A binder to this PadR family transcriptional regulator from Planctomycetota must cover a largely helical surface on which aromatic and aliphatic side chains lie among acidic and basic ones. The chemical problem is to bury the nonpolar groups without stripping water from polar groups that then find no partner. Every structure and binding effect described here is a computational prediction, not a measurement.

Target sequence: MYQRGLRDRDACMRNAIVTAKADWIRATLEPVILETIAGGATYGYDIARAIQVASDGRLLAQEGTLYPALHRLEKRGYLRATWKLSPEGRRRKHYALTAAGRRQLETVREEWASFSRAVNQILGTVHVGIVST

The starting design, an 81-residue minibinder: DEDFDSNQKAMASFVKSFEKILKELKKQYDSKEAKKFLKRLDKTIKKAKKLVKENDGLSFFSAILKFFTLVIELIQAERNQ

Here is the predicted structure of the unmutated complex.
């Protein structure tokens, strides 16, 4: 009886978590963009490259997904863009976090920490680095 | 729904999954403590639906995380009974 209920709950959770990979990748893109900008990336190319490097190529912010995401973040007031000249003399958008963007990024970080802690308790993979000098 | 772009459609797909999960959890858990979590899950779904309409993927990601954290906490709380 209890095993049937646990199996049903597990299957329900697995189906919800195993939403199409593209949906999960898309869901992480905006937070990852904000993190890379907070870390110093300012132009679309640099943002895409920073994402690729930091994720070991697991997250690819292609032009067709990156720039629409930047537009949504700017429209929502999380980013501010200004036009600056590249070394080649071409205009390109320079992105920075707004105050609202920084606050929302902190909220995302807090929710991620809570989620990761909950998952790690189930998986039993909590790494505790108590290092005595 | 039919006017949603691809980003909103992806978020709406998560909301459909959240609704299925909540319905199943309501079948499995009916304790006083479980009902507190189930109410919070319902509120999270309602907020998530609003964020789909606003096309706010950043806030929606936080809602995803909160929803699953609450699911895990409900399951953990019921195991400790």
């Amino acid at each position: 009886m209890y095993q049937r209920g646990l199996r049903d709950r597990d299957a329900c959770m697995r189906n919800a978590i195993v939403t199409a990979k593209a949906d999960w990748i898309r869901a992480t893109l905006e937070p990852v963009i904000l993190e890379t900008i907070a870390g110093g990336a300012t132009y679309g190319y640099d943002i895409a490259r920073a994402i690729q490097v930091a994720s070991d190529g697991r997250l690819l912010a292609q032009e067709g997904t990156l720039y629409p995401a930047l537009h949504r973040l700017e429209k929502r007031g999380y980013l501010r863009a200004t036009w600056k000249l590249s070394p080649e003399g071409r205009r390109r958008k320079h992105y920075a976090l707004t105050a609202a963007g920084r606050r929302q990024l902190e909220t995302v970080r807090e929710e991620w920490a809570s989620f990761s802690r909950a998952v790690n308790q189930i998986l039993g993979t909590v790494h505790v680095g108590i290092v005595s000098t | 729904d039919e006017d949603f772009d691809s980003n909103q459609k992806a978020m709406a797909s998560f909301v459909k999954s959240f609704e299925k999960i909540l319905k199943e959890l309501k079948k499995q858990y009916d304790s006083k403590e479980a009902k507190k979590f189930l109410k919070r899950l319902d509120k999270t779904i309602k907020k998530a639906k609003k964020l789909v309409k606003e096309n706010d993927g950043l806030s929606f990601f936080s809602a995803i995380l909160k929803f699953f954290t609450l699911v895990i906490e409900l399951i953990q709380a019921e195991r400790n009974q």

The binder has three helices and meets the target mainly through the first and third. Changes are always to binder residues, and each mutant is made from, and compared with, the best design so far, called the incumbent.

## Mutant 1: position 7

If Asn7→Gln is tested, it should come out behind the incumbent. In helix 1, Asn7 rests against the target's Arg72. The longer glutamine keeps that contact and hydrogen-bonds to Glu30 and Arg72, while the binder's Leu58 loses the target's Leu73. The new bonds may not repay the cost of desolvating and ordering a flexible side chain.

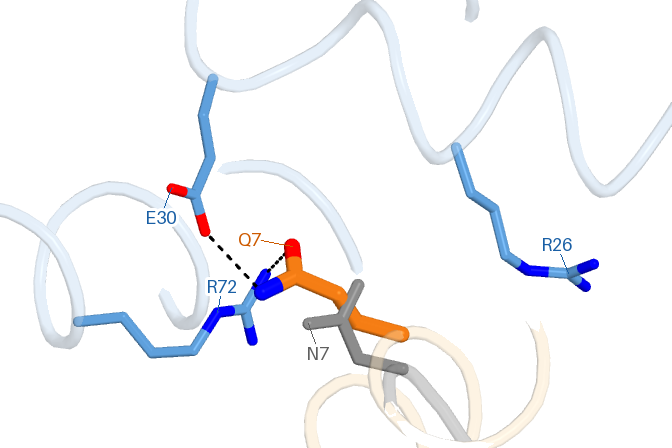
Asn7→Gln is shown with the target's Arg26, Glu30 and Arg72; in all close-ups the old side chain is gray, the new one orange and target residues blue. Throughout, dashed lines are the polar contacts of just the one model drawn; the text follows the consensus of the predictions, so the two can differ.

## Mutant 2: positions 64 and 65

For Ile64→Thr with Leu65→Glu, the predicted binding verdict is unfavorable. These helix 3 residues originally cover the target's aromatics, Ile64 against Trp24 and Leu65 against Trp112 and Phe115 as well as Glu111. Thr64 only grazes Phe115, Glu65 stays beside Glu111 and hydrogen-bonds to Ser114, and the binder shifts on the target. Losing nonpolar cover is the likely cost, though neither change is isolated.

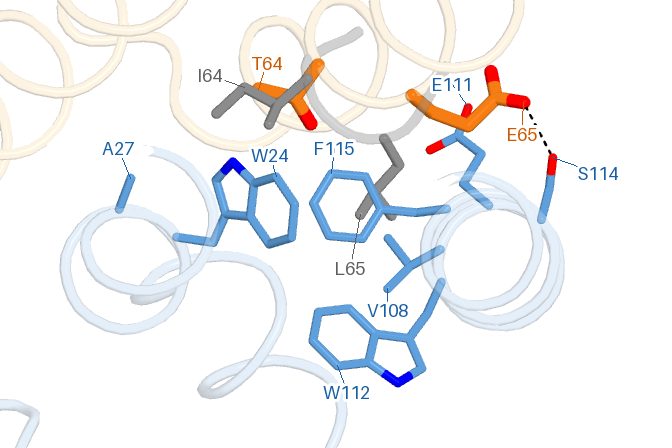
Ile64→Thr and Leu65→Glu are shown with the target's Trp24, Glu111, Trp112, Ser114 and Phe115.

## Mutant 3: positions 44 and 62

The computed verdict on Thr44→Val with Ser62→Ala is improved binding, and this mutant becomes the incumbent. Position 44, in helix 2, has no lasting target contact with either residue. In helix 3, Ser62 only brushes the target's Gln104, Thr107, Val108 and Glu111, whereas Ala62 settles against Glu111, as does the binder's Lys66. Alanine favors helices and has no hydroxyl to satisfy, but valine could equally help within the binder's fold.

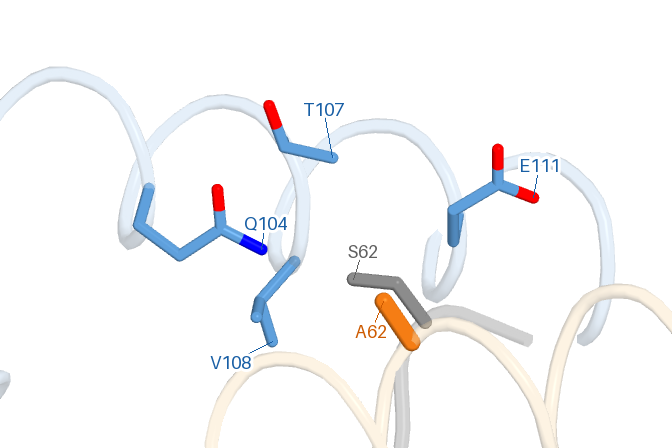
Ser62→Ala is shown with the target's Gln104, Thr107, Val108 and Glu111.

## Mutant 4: positions 68 and 69

The pair Phe68→Ile and Thr69→Tyr is predicted to underperform the incumbent by a wide margin. In helix 3, Phe68 lies against the target's Ala20, Trp24 and Phe115, and Thr69 hydrogen-bonds to the backbone of Phe115. Ile68 keeps the aromatic neighbors but trades Ala20 for Ala16, while Tyr69 lies along Ser114 and Ala118 without the backbone bond. Either the missing phenyl ring or the missing bond could be responsible.

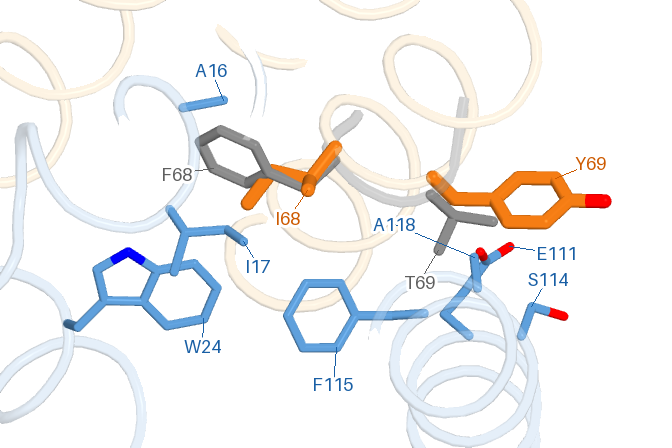
Phe68→Ile and Thr69→Tyr are shown with the target's Ala16, Trp24, Ser114, Phe115 and Ala118.

## Mutant 5: position 7

Carrying Asn7→Gln, now alongside Val44 and Ala62, the binder is predicted to be far weaker than the incumbent. Glutamine again hydrogen-bonds to the target's Glu30 and Arg72, and the binder's Asp56 now approaches the like charge of Glu30. Repulsion may contribute, but the contacts do not explain so large a loss. In both backgrounds, the extra hydrogen bonds accompany a poorer prediction.

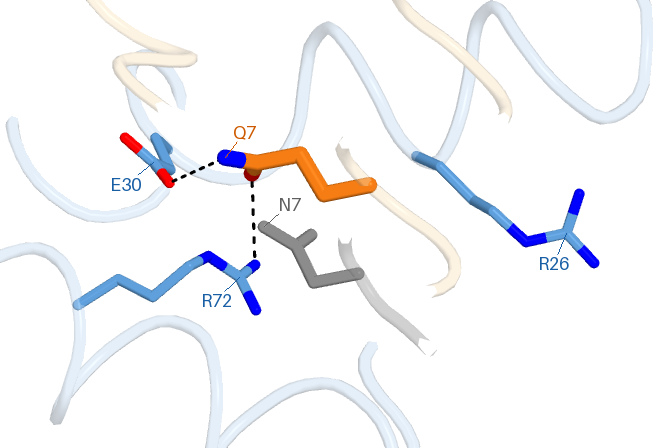
Asn7→Gln is shown with the target's Arg26, Glu30 and Arg72.

## Mutant 6: position 14

The change Phe14→Leu is expected to loosen the binder's hold on the target. From helix 1, the phenyl ring touches the target's Asp23 and Trp24. Leucine meets Ala20 and Asp23 but no longer Trp24, suggesting that this position needs the reach or the flat face of a ring to engage the indole.

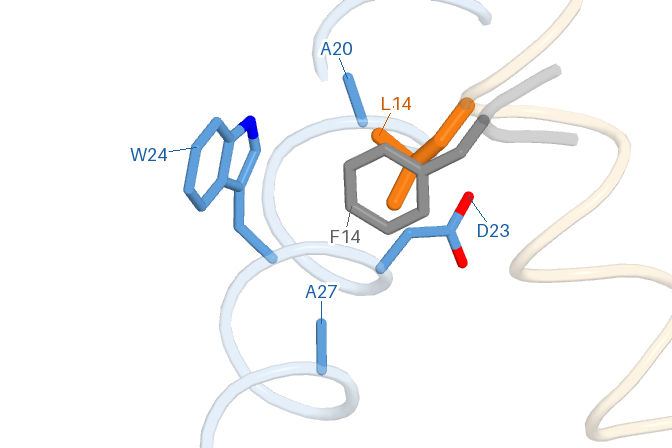
Phe14→Leu is shown with the target's Ala20, Asp23, Trp24 and Ala27.

## Mutant 7: position 66

If Lys66→Gln is tested, it should fall behind the incumbent. This helix 3 lysine lies along the target's Glu111, which glutamine hardly reaches. No salt bridge is modelled, but a long, positively charged side chain plausibly complements this acidic residue better than a shorter, neutral one.

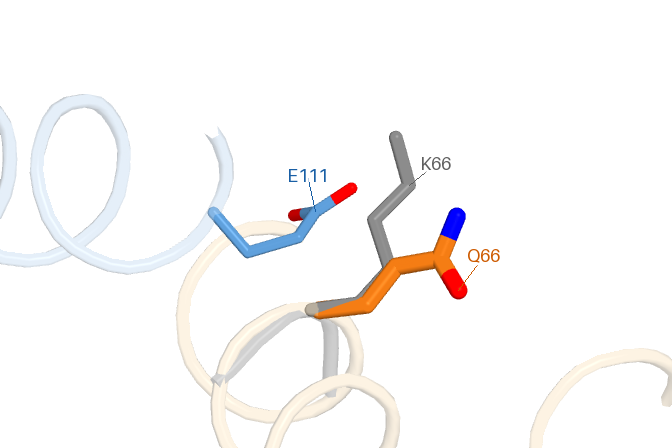
Lys66→Gln is shown with the target's Glu111.

## Mutant 8: position 64

For Ile64→Leu, the predicted binding verdict is favorable, and the mutant becomes the incumbent. Both isomers contact the target's Trp24, while in helix 1 the binder's Ala10 and Ser13 gain contact with Asp23, the serine through a hydrogen bond. Leucine branches farther from the backbone and suits a helix better, so the gain probably reflects shape or helix stability.

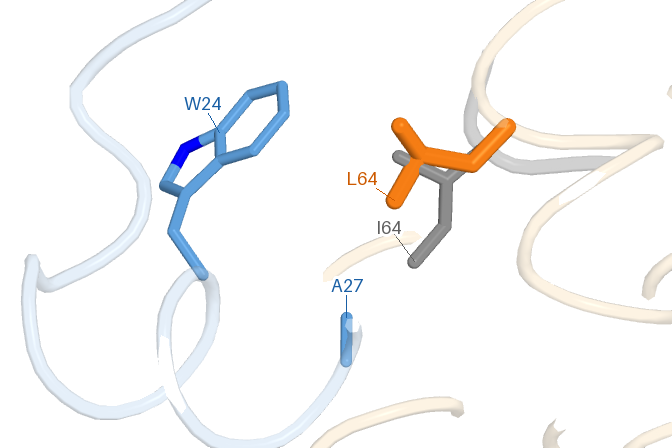
Ile64→Leu is shown with the target's Trp24 and Ala27.

## Mutant 9: position 76

The computed verdict on Gln76→Arg is essentially unchanged binding, so the incumbent stays. Late in helix 3, glutamine only skims the target's Gln121 and Ile122. Arginine lies against both and hydrogen-bonds to Gln121, while the bond from the binder's Ser13 to Asp23 disappears. These effects may cancel, or contacts so near the edge may be worth little.

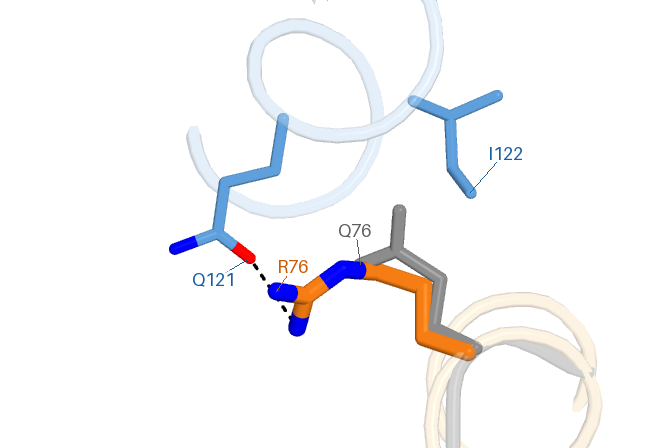
Gln76→Arg is shown with the target's Gln121 and Ile122, the old binder laid onto the new pose.

## Mutant 10: position 61

The change Phe61→Leu is predicted to underperform the incumbent severely. Early in helix 3, the ring sits among the target's Ala27, Thr28, Pro31 and Val108, bridging two target helices. Leucine keeps Pro31 and Val108 and touches Trp24, but gives up Ala27 and Thr28. The binder's Ala10, Phe14 and Lys66 also lose contacts, suggesting that the ring both fills this hollow and seats the surrounding interface.

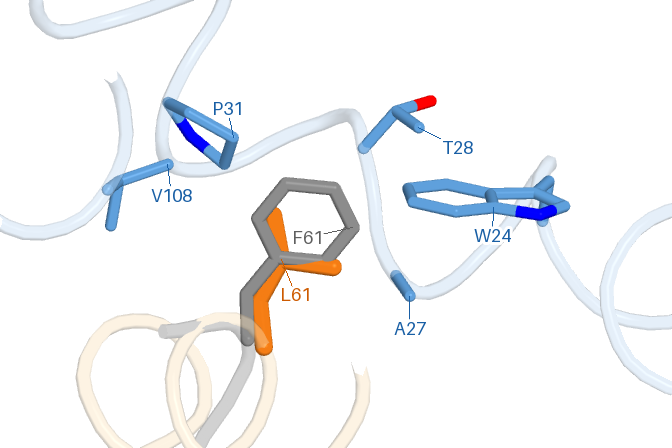
Phe61→Leu is shown with the target's Trp24, Ala27, Thr28, Pro31 and Val108.

## Mutant 11: positions 14 and 55

Carrying Phe14→Leu and Asn55→Asp, the binder is predicted to be weaker than the incumbent. Leu14 again loses the target's Trp24, here along with Ala27, and the binder's Thr69 loses its bond to the Phe115 backbone. In the loop before helix 3, Asp55 stays as marginal to the target's Arg72 and Arg76 as asparagine is. Given mutant 6, the leucine may be enough to explain the loss.

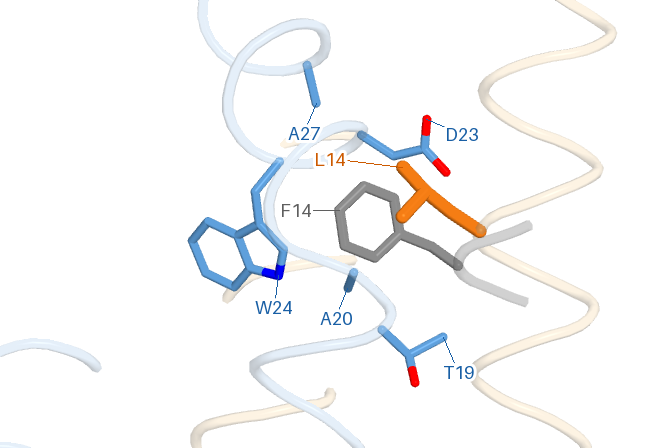
Phe14→Leu is shown with the target's Ala20, Asp23, Trp24 and Ala27.

## Mutant 12: position 57

The change Gly57→Arg is expected to make the binder's hold far looser. Gly57 begins helix 3, just within reach of the target's Glu30. Although arginine would complement that charge, the mutant cannot be placed reliably on the target, so its contacts are uncertain. There may be no room for a large side chain, or the backbone may need glycine's conformational freedom.

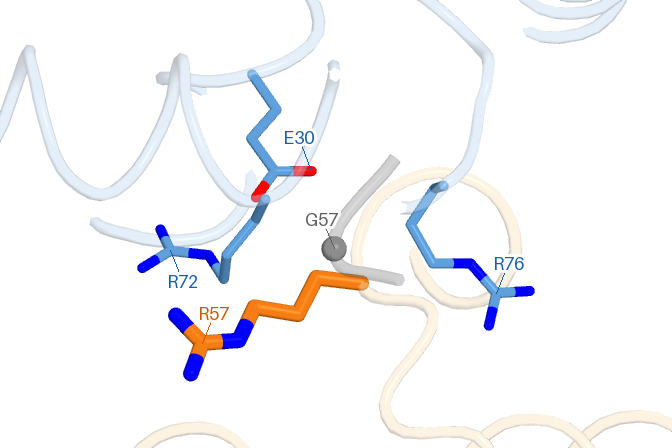
Gly57→Arg is shown, in an uncertain pose, with the target's Glu30, Arg72 and Arg76.

## Mutant 13: positions 54 and 62

If Glu54→Lys and Ala62→Gly are tested together, they should come out behind the incumbent. In helix 2, Lys54 presses a positive charge against the target's Arg76, which glutamate only grazes. Gly62 lacks the methyl group that now rests on the target's Val108, and the binder's Thr69 loses its bond to Phe115. Repulsion, lost packing and a more flexible helix are all plausible costs that cannot be separated here.

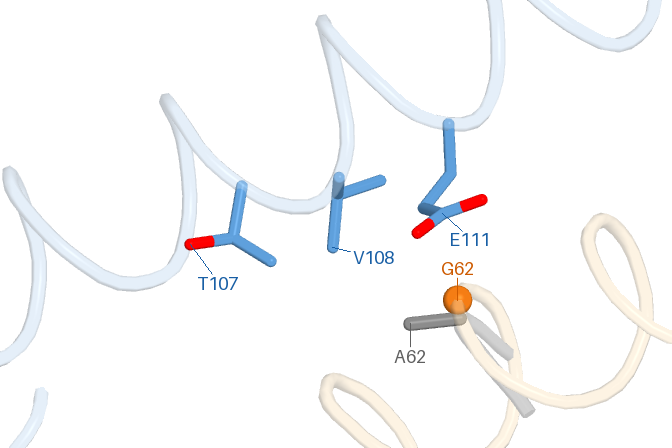
Ala62→Gly is shown with the target's Thr107, Val108 and Glu111.

## Mutant 14: positions 10 and 58

For Ala10→Met with Leu58→Val, the predicted binding verdict is favorable, making this the new incumbent. In helix 1, Met10 keeps alanine's contacts with the target's Asp23 and Arg26 and extends to Ala27, while the binder's Ser6 gains a backbone hydrogen bond to Arg26. In helix 3, Val58 retains Leu34, Tyr78 and Gln104 but releases Pro31 and Val108. It lies against Glu30, whose backbone-mediated bond to the binder passes from position 58 to Gly57. Added coverage or closer seating could explain the gain, and neither change is tested alone.

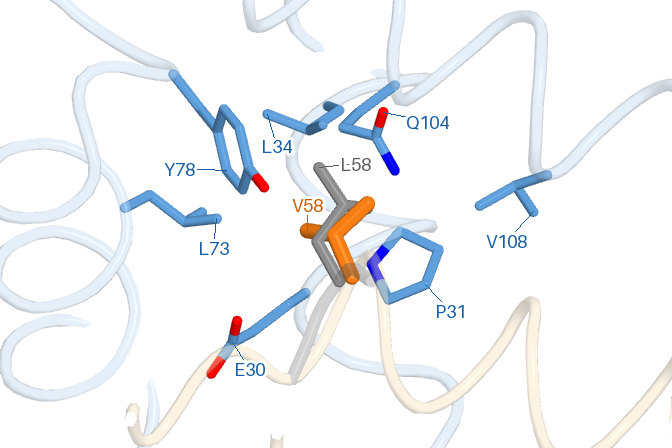
Leu58→Val is shown with the target's Glu30, Pro31, Leu34, Tyr78, Gln104 and Val108.

## Mutant 15: position 10

The computed verdict on Met10→Phe is about the same binding, and methionine is retained. The ring covers the same target residues, Asp23, Arg26 and Ala27. The binder's Ser6 loses its hydrogen bonds to Arg26, while its Asp56 moves away from the like charge of Glu30. The position appears to accept either large nonpolar side chain.

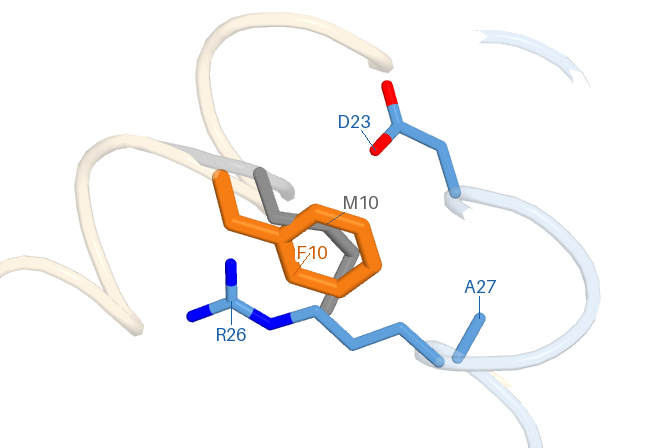
Met10→Phe is shown with the target's Asp23, Arg26 and Ala27.

## Mutant 16: position 24

The change Glu24→Lys is predicted to match the incumbent, and is not carried forward. This helix 1 glutamate scarcely meets the target's Cys12, and lysine finds no persistent partner. Charge reversal probably matters little because the side chain is left largely in solvent.

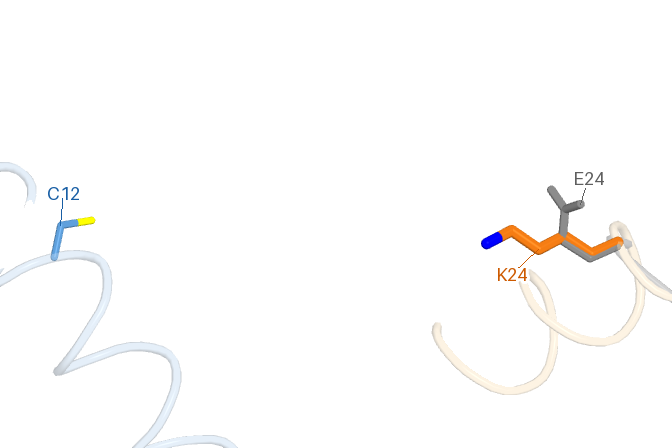
Glu24→Lys is shown with the target's Cys12.

## Mutant 17: positions 6 and 28

Carrying Ser6→Glu and Gln28→Glu, the binder is predicted to be no different from the incumbent, which stays. At one end of helix 1, Glu6 gives up serine's hydrogen bonds to the target's Arg26. At the other, Glu28 exchanges a glancing contact with Arg9 for proximity to the like-charged Asp8. Both sites seem tolerant, although a restored bond from the binder's Ser13 to Asp23 may offset some loss.

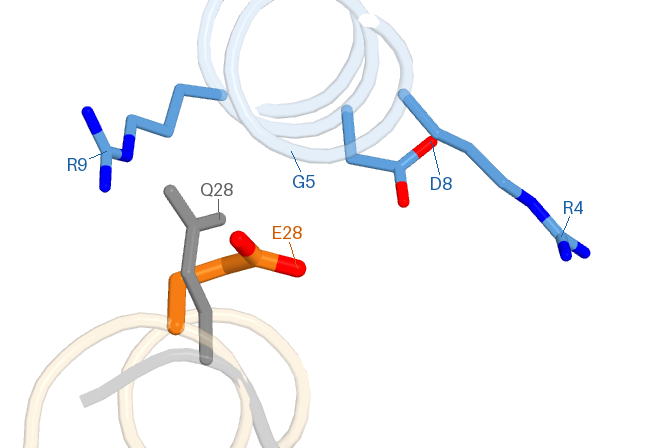
Gln28→Glu is shown with the target's Asp8 and Arg9.

## Mutant 18: positions 61 and 75

Together, Phe61→Tyr and Ile75→Glu are expected to leave the binder's hold neither tighter nor looser, and they are not kept. Tyr61 preserves the ring's contacts with the target's Ala27, Thr28, Pro31 and Val108. Farther along helix 3, Glu75 touches Arg9, where isoleucine has no regular partner. The contrast with leucine at position 61 suggests that the ring matters and an added hydroxyl is tolerated.

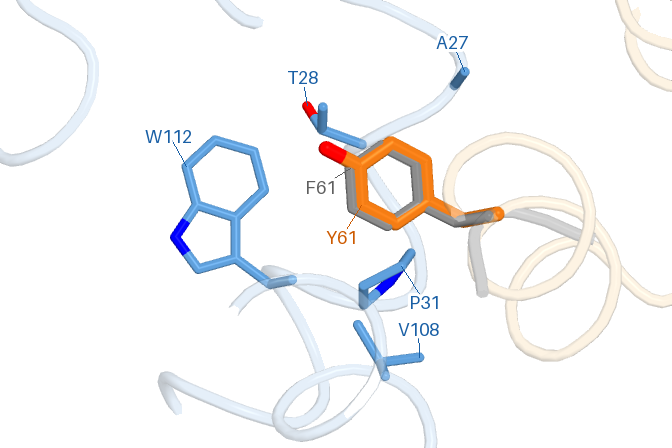
Phe61→Tyr is shown with the target's Ala27, Thr28, Pro31, Val108 and Trp112.

## The final design

The best design overall is mutant 14, which carries Ala10→Met, Thr44→Val, Leu58→Val, Ser62→Ala and Ile64→Leu. It is predicted to bind far better than the starting design, and its interface is modelled with confidence.

Final sequence: DEDFDSNQKMMASFVKSFEKILKELKKQYDSKEAKKFLKRLDKVIKKAKKLVKENDGVSFFAALLKFFTLVIELIQAERNQ

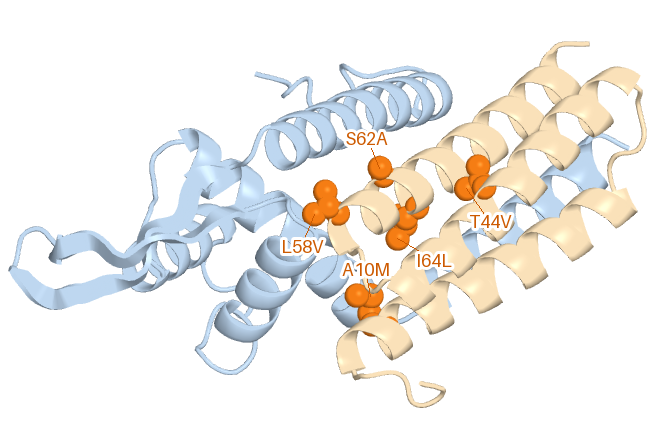
The whole final complex is shown with the target pale blue, the binder pale orange and the side chains that differ from the start as orange spheres.

## What the target asks of a binder

The predictions favor a nonpolar core along helix 3, supported by helix 1. Binder position 61 calls for an aromatic ring among the target's Ala27, Thr28, Pro31 and Val108, and position 14 for one against Trp24, where leucine is also preferred to isoleucine at position 64. On the evidence of paired changes, the predictions also favor Leu65 and Phe68 against the target's aromatics, Thr69 bonded to the Phe115 backbone, Ala62 beside Val108, and valine at 58 with methionine or phenylalanine at 10.

Around this core, the favored binder residues are glycine at 57, asparagine at 7 and lysine at 66, next to the target's Glu111. The binder's Asp56 pairs with Arg76, Ser59 hydrogen-bonds to Tyr78 and Gln104, and Ile72 covers Ala118 and Ile122, although none of these positions is varied. Positions 6, 24, 28, 75 and 76 appear permissive.

The predictions argue against replacing the central rings with aliphatic side chains, putting arginine at 57 or lengthening Asn7 to glutamine. Less certainly, they disfavor polar residues at 64 and 65 and a positive charge beside the target's Arg76. Extra hydrogen bonds at the rim do not by themselves improve predicted binding, which seems to depend more on the fit of the nonpolar core.